Interviewer: How does a small helical binder cover a patch of exposed, greasy side chains with charged residues around its rim? That is the problem posed by this site on a GIY-YIG nuclease family protein from Ramlibacter sp. WS9.

The target sequence is: MASVTPYWLYLLECEGGVYYAGIALDVEQRFFQHVFGLGAKFTRSRPPLRVLAAREYLSKGDALRAELRLKALPRSSKLGFFEVEAKTRLA

The starting minibinder, 92 residues long, is: SPKVTLEEIARVGKEVREKYGDKVSKEDLNEIVANADRFLREAGGDLKAWIEKLVEYAKKSPLREPVEFFVERLAEYLPRREAEELLKKLLQ

Predicted structure:
Amino acid sequence: MASVTPYWLYLLECEGGVYYAGIALDVEQRFFQHVFGLGAKFTRSRPPLRVLAAREYLSKGDALRAELRLKALPRSSKLGFFEVEAKTRLA
Amino acid sequence: SPKVTLEEIARVGKEVREKYGDKVSKEDLNEIVANADRFLREAGGDLKAWIEKLVEYAKKSPLREPVEFFVERLAEYLPRREAEELLKKLLQ
Repeated sequence: MASVTPYWLYLLECEGGVYYAGIALDVEQRFFQHVFGLGAKFTRSRPPLRVLAAREYLSKGDALRAELRLKALPRSSKLGFFEVEAKTRLA
Repeated sequence: SPKVTLEEIARVGKEVREKYGDKVSKEDLNEIVANADRFLREAGGDLKAWIEKLVEYAKKSPLREPVEFFVERLAEYLPRREAEELLKKLLQ
């Protein structure tokens, strides 16, 4: 029986007021990586300022699918994505 | 005692990257990052306690110079007396 490893979807605010979305096993550790230039190419040119939101998913695949949905949303709707997901959380 | 914010970490980390990003290997930078994050969690987010752990790490690390720079920048967010006390430990 294979075990699943939870993954986090997260949203960063970066310099210039732009957003960056990604997935990670550990959001705080990933934020440190972005800050020090070890993250994505985007965040090397636009350093992150803060984590706006994060949400845990049961697996990497679930987080990746959620990331695709989040990235398809206009900027004004991205934070709302996390609020809707939180309100429908499993008990 | 003050809790460190992610914004403060972002500002200081940018300074470290600008000064040492092309002077420290990716592996070594990842090591600094992993330890910095672990020590922050152990310190419960407390800035002074975090810096104390980073000072001890710097003294024992071949990566001393970039970690000392990181400590010096973080200490600017502490009251001057506390910052001076912690920075003196780097000289011991």

Designer: Every structure and binding effect here is computed, and none is measured. The binder's first two helices lie against a target helix carrying F31, F32, V35 and F36. Target L38 lies on one side, acidic D26 and E28 on another. Each trial is compared with the parent sequence, meaning the best design so far.

Interviewer: The first trial is D to F at position 37, in helix 2. What does the aspartate touch?

Designer: It rests against target E28, Q29 and F32, with its charge close to D26 and E28. The mutant is predicted to bind much more tightly and becomes the parent sequence. Phenylalanine keeps those resting contacts, probably relieving the repulsion while giving F32 a nonpolar neighbor.

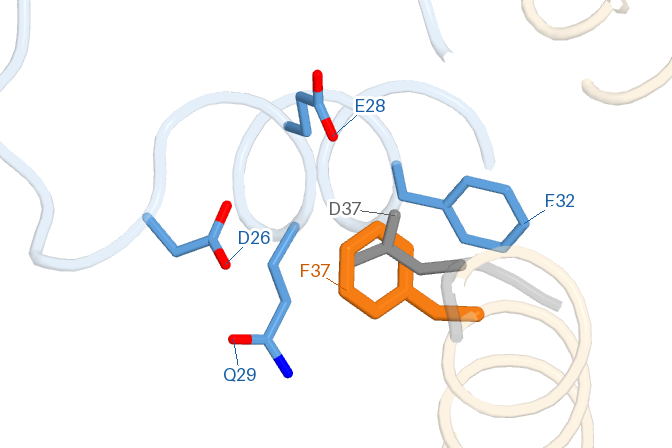
D to F at position 37 near target D26, E28, Q29 and F32, with the old side chain gray, the new one orange and target residues blue. Here and below, any dashes link polar atoms that lie close in one sampled model; the text follows the consensus of the predictions, so the two can differ.

Interviewer: What about R to V at position 17, in helix 1?

Designer: The arginine lies along target V35, F36 and P47 and hydrogen-bonds to the V35 backbone. With valine, the design is predicted to bind more weakly. Only the F36 contact survives, and a short side chain that branches near the backbone may suit this helical position poorly.

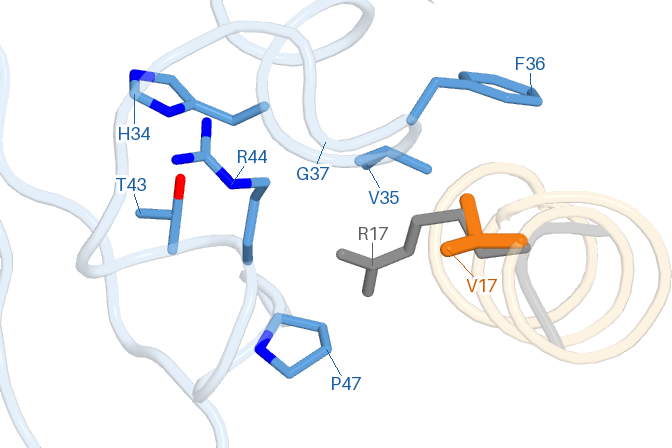
R to V at position 17, with target V35, F36 and P47.

Interviewer: Suppose I to F at position 9 comes with R to F at position 17.

Designer: Binder I9, also in helix 1, touches target F32, while R17 reaches V35, F36 and P47. The pair is predicted to bind much more weakly. The new F9 meets target F31, F32, V35 and F36, and F17 meets F36, G37 and R44. Crowding is plausible, but neither mutation can be blamed alone.

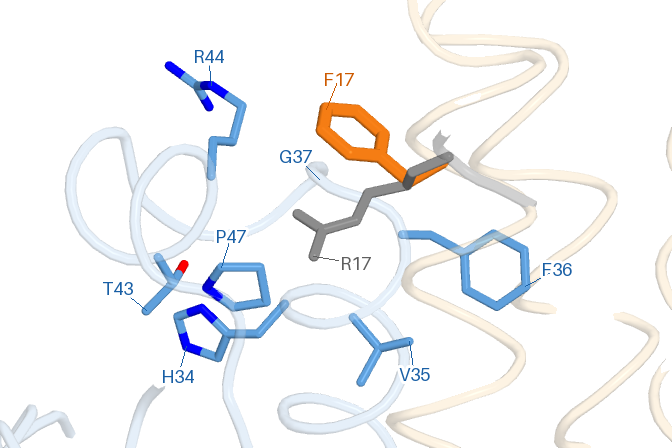
R to F at position 17, with target V35, F36, G37 and R44.

Interviewer: And V to F at position 4?

Designer: That valine sits in a loop and has no lasting contact with the target. Predicted binding is essentially unchanged. The ring finds no steady partner either, which likely explains the indifference.

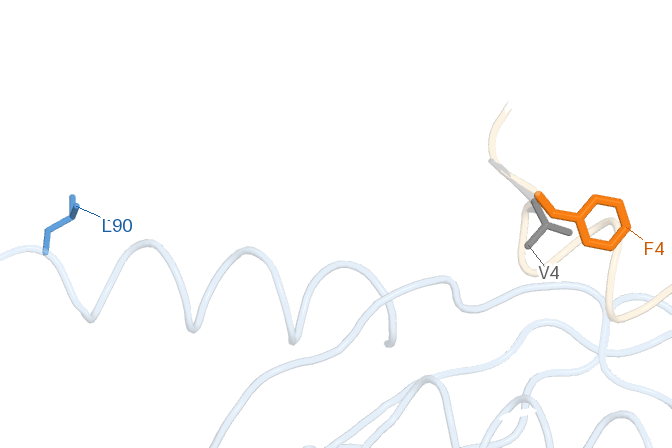
V to F at position 4, with target L90.

Interviewer: What happens with A to W at position 10 plus L to Y at position 40?

Designer: A10, in helix 1, touches target F31 and L49, and L40, in helix 2, touches F32. This variant is predicted to bind much more weakly. Tryptophan reaches target V35, P47, P48 and L49, hydrogen-bonding to the P48 backbone, while tyrosine hydrogen-bonds to E28. Both leave their aromatic partners, and binder K14 loses its salt bridge to target E15. The new bonds apparently cannot compensate, though the two mutations' effects are not separable.

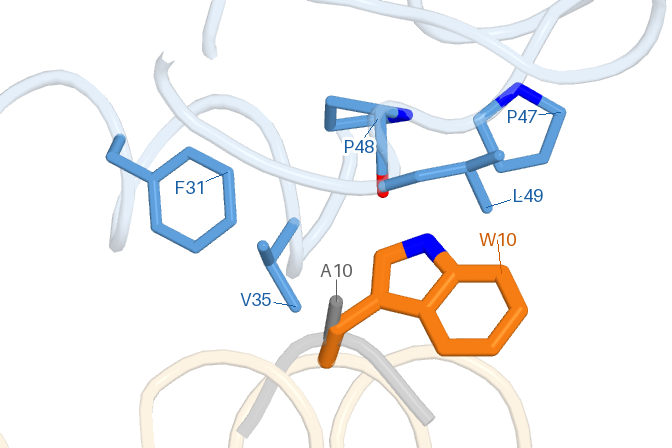
A to W at position 10, with target F31, V35, P47, P48 and L49.

Interviewer: How does R to K at position 17 fare?

Designer: It replaces the arginine that spans target V35, F36 and P47, and is predicted to bind about as tightly. Lysine keeps F36 and hydrogen-bonds to the backbone of R44 instead of V35, so arginine's particular contacts seem dispensable. The parent sequence keeps R17.

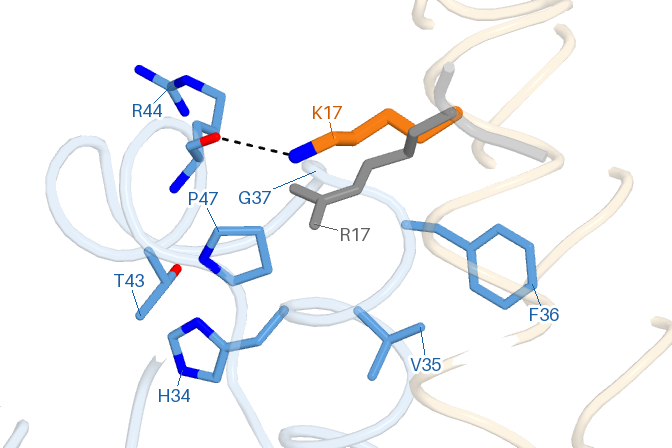
R to K at position 17, with target V35, F36, R44 and P47.

Interviewer: Take I to M at position 9.

Designer: The isoleucine leans on target F32. The methionine version is predicted to bind more weakly. It reaches both F32 and F36, but binder E7 no longer rests against target R50. Perhaps the longer side chain nudges helix 1 out of its seat.

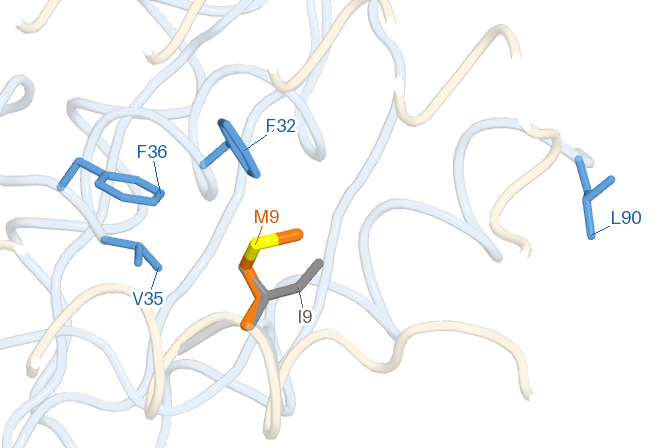
I to M at position 9, with target F32, V35 and F36.

Interviewer: And I to W at position 9?

Designer: Starting from the same isoleucine contact with target F32, the design is predicted to bind much more weakly. Tryptophan touches F32 and F36, and binder L29 gains contact with F36. Every substitute here reaches farther without benefit, which suggests a space that isoleucine already fills.

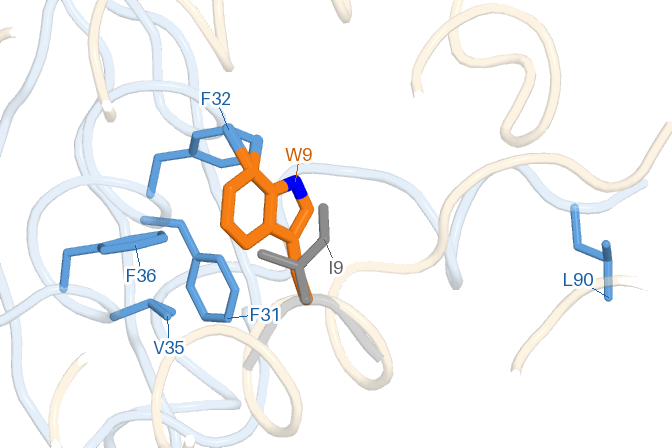
I to W at position 9, with target F31, F32, V35 and F36.

Interviewer: What of K to Y at position 3 together with A to L at position 10?

Designer: K3 is a loop residue without a steady target partner, and A10 touches target F31 and L49. Predicted binding stays about level, so neither mutation is kept. Tyrosine makes no lasting contact, leucine trades F31 for V35, and binder K14 loses its bridge to target E15. Gains and losses may cancel.

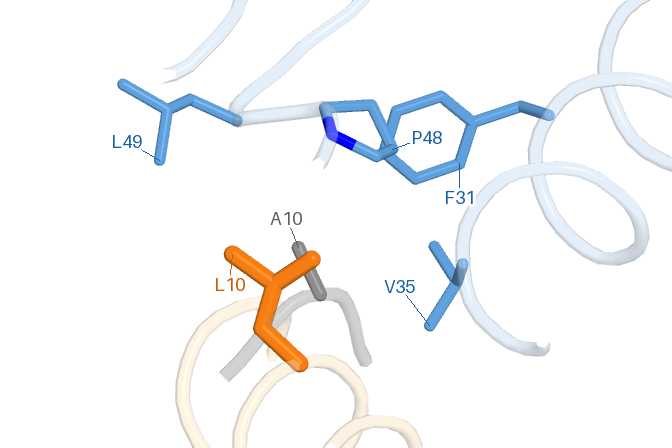
A to L at position 10, with target F31, V35 and L49.

Interviewer: Now a charge reversal in helix 2, R to D at position 41.

Designer: The arginine forms a salt bridge with target D26. The mutant is predicted to bind about as tightly as the parent sequence, which stays. Aspartate pairs with target R89 instead, so this edge position seems able to find a partner with either charge.

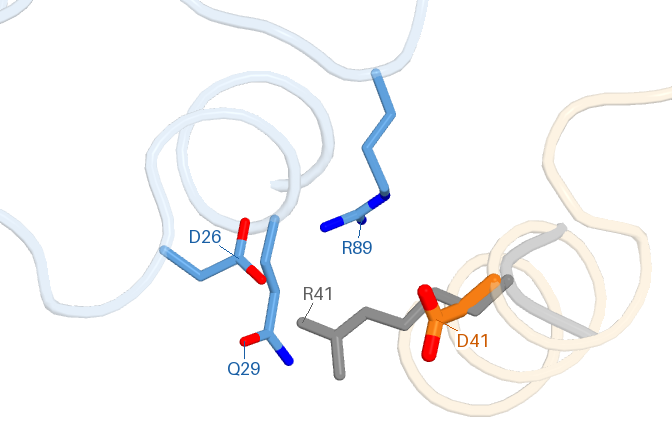
R to D at position 41, with target D26, Q29 and R89.

Interviewer: Consider A to P at position 10 with N to L at position 30.

Designer: A10 contacts target F31 and L49, while N30, in helix 2, contacts L38. Together the mutations are predicted to make it bind much more weakly, and no reliable binding arrangement emerges. Proline lacks the backbone hydrogen a helix needs, making it a suspect, but the leucine is not tested separately.

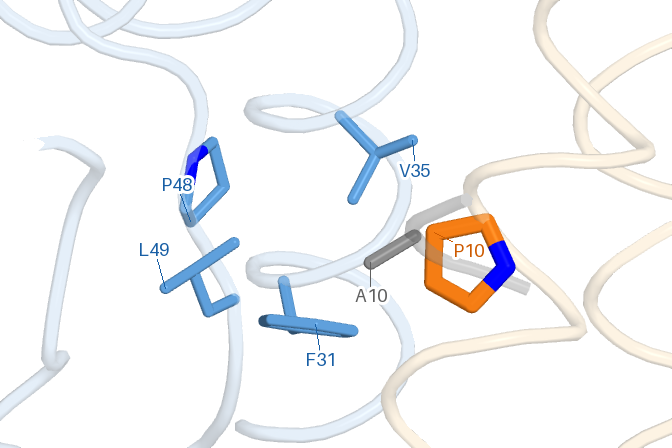
A to P at position 10, with target F31, V35 and L49.

Interviewer: What does L to V at position 29 do?

Designer: This helix 2 leucine sits against target L38. The valine variant is predicted to bind much more weakly, and its placement on the target is uncertain. There are no dependable contacts to explain that, though valine is shorter and less comfortable in a helix.

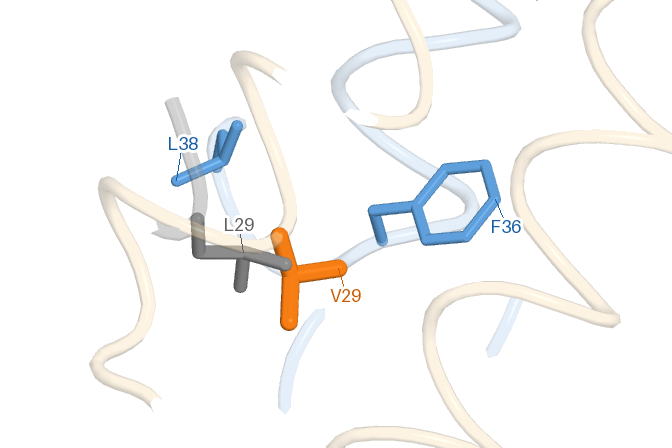
L to V at position 29, laid onto the parent sequence's pose, with target F36 and L38.

Interviewer: How about A to F at position 36 and F to N at position 70?

Designer: Binder A36, in helix 2, touches target F32, and binder F70, in helix 4, touches target F36. The combination is predicted to bind much more weakly, without a trustworthy docked structure. One mutation adds bulk where there may be little room and the other makes a nonpolar contact polar, so either could be responsible.

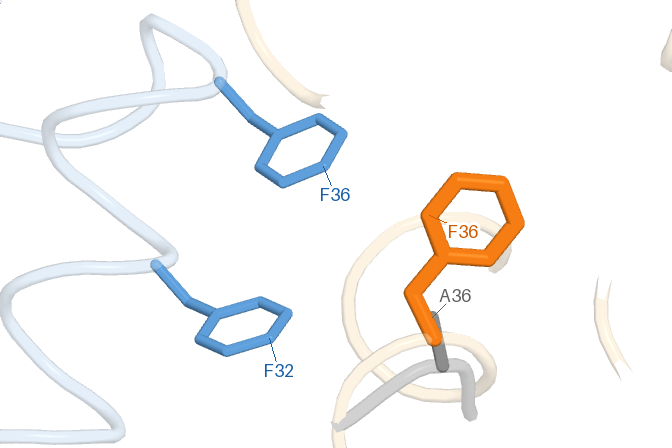
A to F at position 36 of the binder, with target F32 and F36.

Interviewer: What if the mutation is F to R at position 37?

Designer: The binder's ring lies against target E28, Q29 and F32. With arginine, the design is predicted to bind much more weakly, even though it forms salt bridges with D26 and E28 and still touches Q29 and F32. Burying a charge costs it its water, and I infer that this spot prefers a nonpolar surface to either charge.

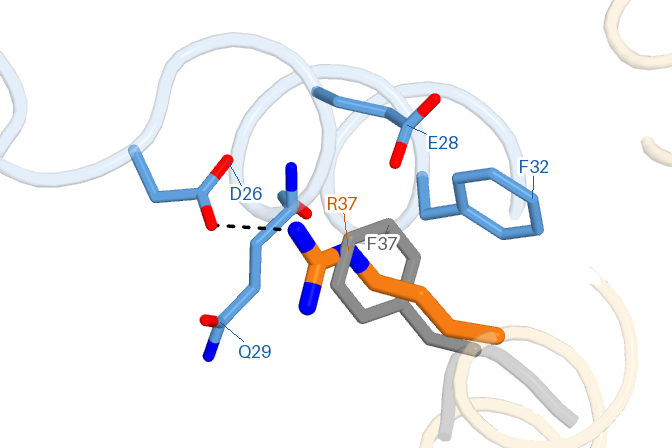
F to R at position 37, with target D26, E28, Q29 and F32.

Interviewer: And L to F at position 40?

Designer: Leucine there contacts target F32. This mutant is predicted to bind more tightly, and it becomes the parent sequence. The partner is still F32, so the gain may come from a better fit between rings. The tyrosine tried earlier, alongside another mutation, has a hydroxyl and engages E28 instead.

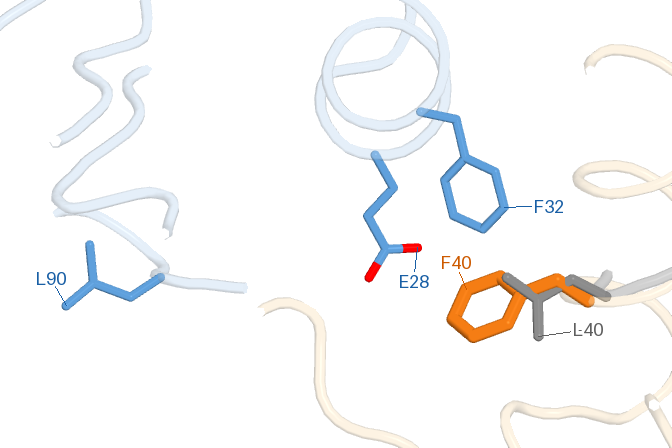
L to F at position 40, with target E28, F32 and L90.

Interviewer: Next is R to W at position 41 with F to H at position 70.

Designer: In this parent sequence, R41 bridges to target D26 and E28, and F70 touches target F36. The double mutant is predicted to bind much more weakly, with no clear way of docking. Both variants that make position 70 more polar fare badly, hinting that its phenylalanine matters, but each carries a second mutation.

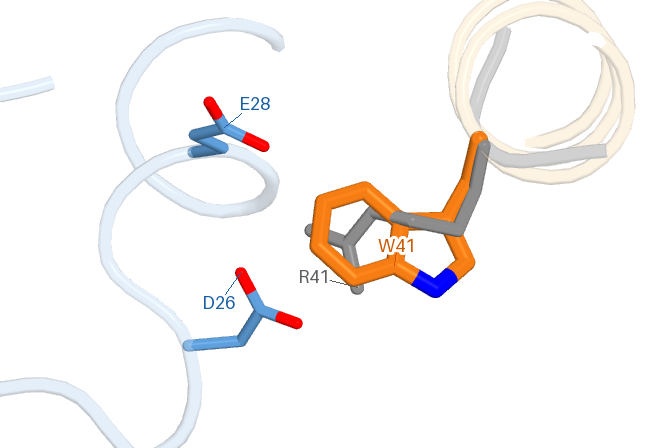
R to W at position 41, laid onto the parent sequence's pose, with target D26 and E28.

Interviewer: What about F to L at position 37?

Designer: The phenylalanine covers target E28, Q29 and F32. The leucine version is predicted to bind more weakly. It retains Q29 and F32 but loses E28, suggesting that the ring's breadth counts as well as its nonpolar character.

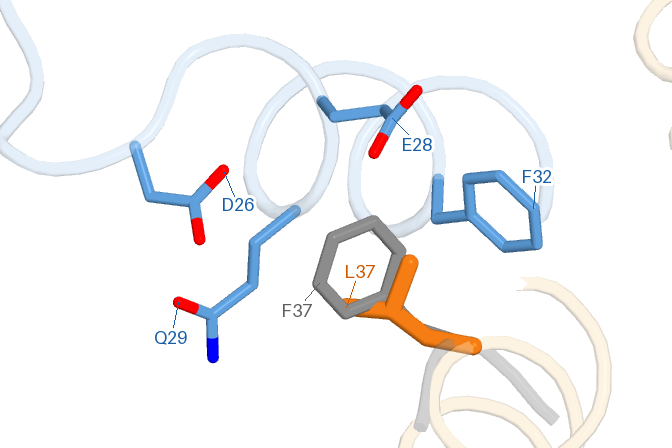
F to L at position 37, with target E28, Q29 and F32.

Interviewer: Take G to A at position 13 and V to F at position 16.

Designer: Both are in helix 1, where G13 only grazes target V35 and F36, and V16 touches F36. The pair is predicted to bind more tightly and is carried into the parent sequence. Alanine now nestles against V35 and F36, and the new ring meets F36. Filling a gap, steadying the helix and pairing rings could all help, but the credit cannot be divided.

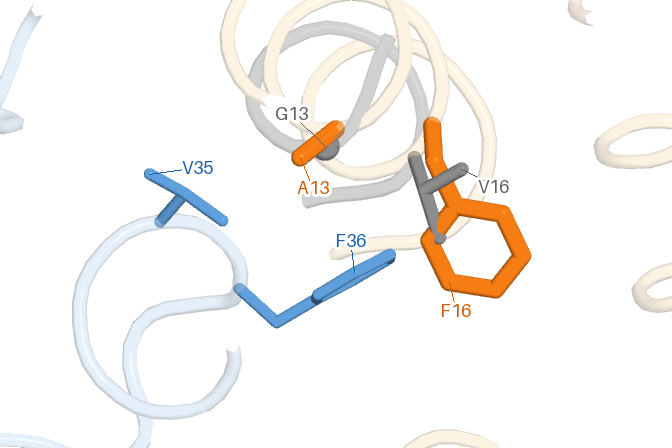
G to A at position 13 and V to F at position 16, with target V35 and F36.

Interviewer: And R to L at position 17?

Designer: The arginine now touches target F36 and G37 and hydrogen-bonds to the R44 backbone. Predicted binding hardly changes, and arginine stays. Leucine keeps only F36, while binder A10 regains contact with target L49. Neither charge nor hydrogen bond appears essential, so valine's trouble may lie in its shape.

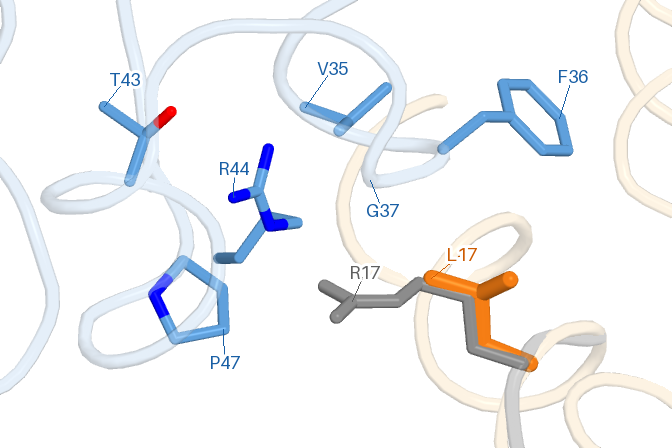
R to L at position 17, with target F36, G37 and R44.

Interviewer: Which design comes out best overall?

Designer: The one with G to A at position 13, V to F at position 16, D to F at position 37 and L to F at position 40. It is predicted to bind much more tightly than the starting design, with a confidently modelled interface.

Its sequence is: SPKVTLEEIARVAKEFREKYGDKVSKEDLNEIVANAFRFFREAGGDLKAWIEKLVEYAKKSPLREPVEFFVERLAEYLPRREAEELLKKLLQ

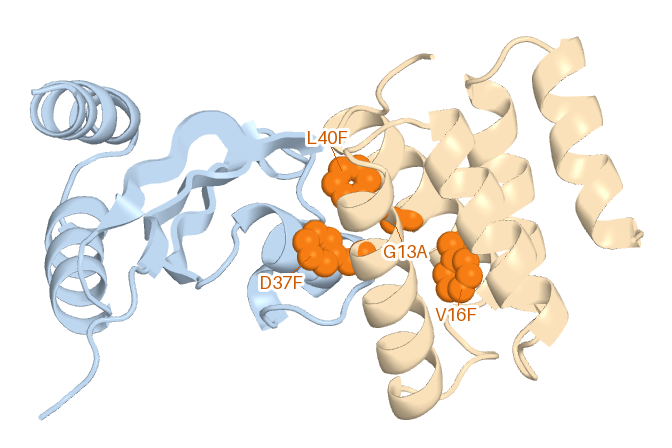
The whole final complex, with the target pale blue, the binder pale orange and side chains that differ from the start as orange spheres.

Interviewer: So what does this target want from a binder?

Designer: The predictions favor a fitted, nonpolar cover for target F32 and F36. Around F32, that means phenylalanines at binder positions 37 and 40 and isoleucine at 9, with V33 and W50 alongside. Around target F36, they favor alanine at 13 paired with phenylalanine at 16, and probably keeping F70. Binder L29 is best left against target L38, and nothing tried improves on A10 beside target F31.

The edges are more forgiving. Position 17 accepts arginine, lysine or leucine, position 41 takes either charge, and rings at loop positions 3 and 4 bring no evident gain.

The predictions argue against a charge at 37, longer or bulkier residues at 9, and valine at 17 or 29. With less certainty, they also disfavor proline or tryptophan at 10 and polar residues at 70. At this site, a close fit around the target's aromatic rings appears to count for more than added salt bridges or hydrogen bonds.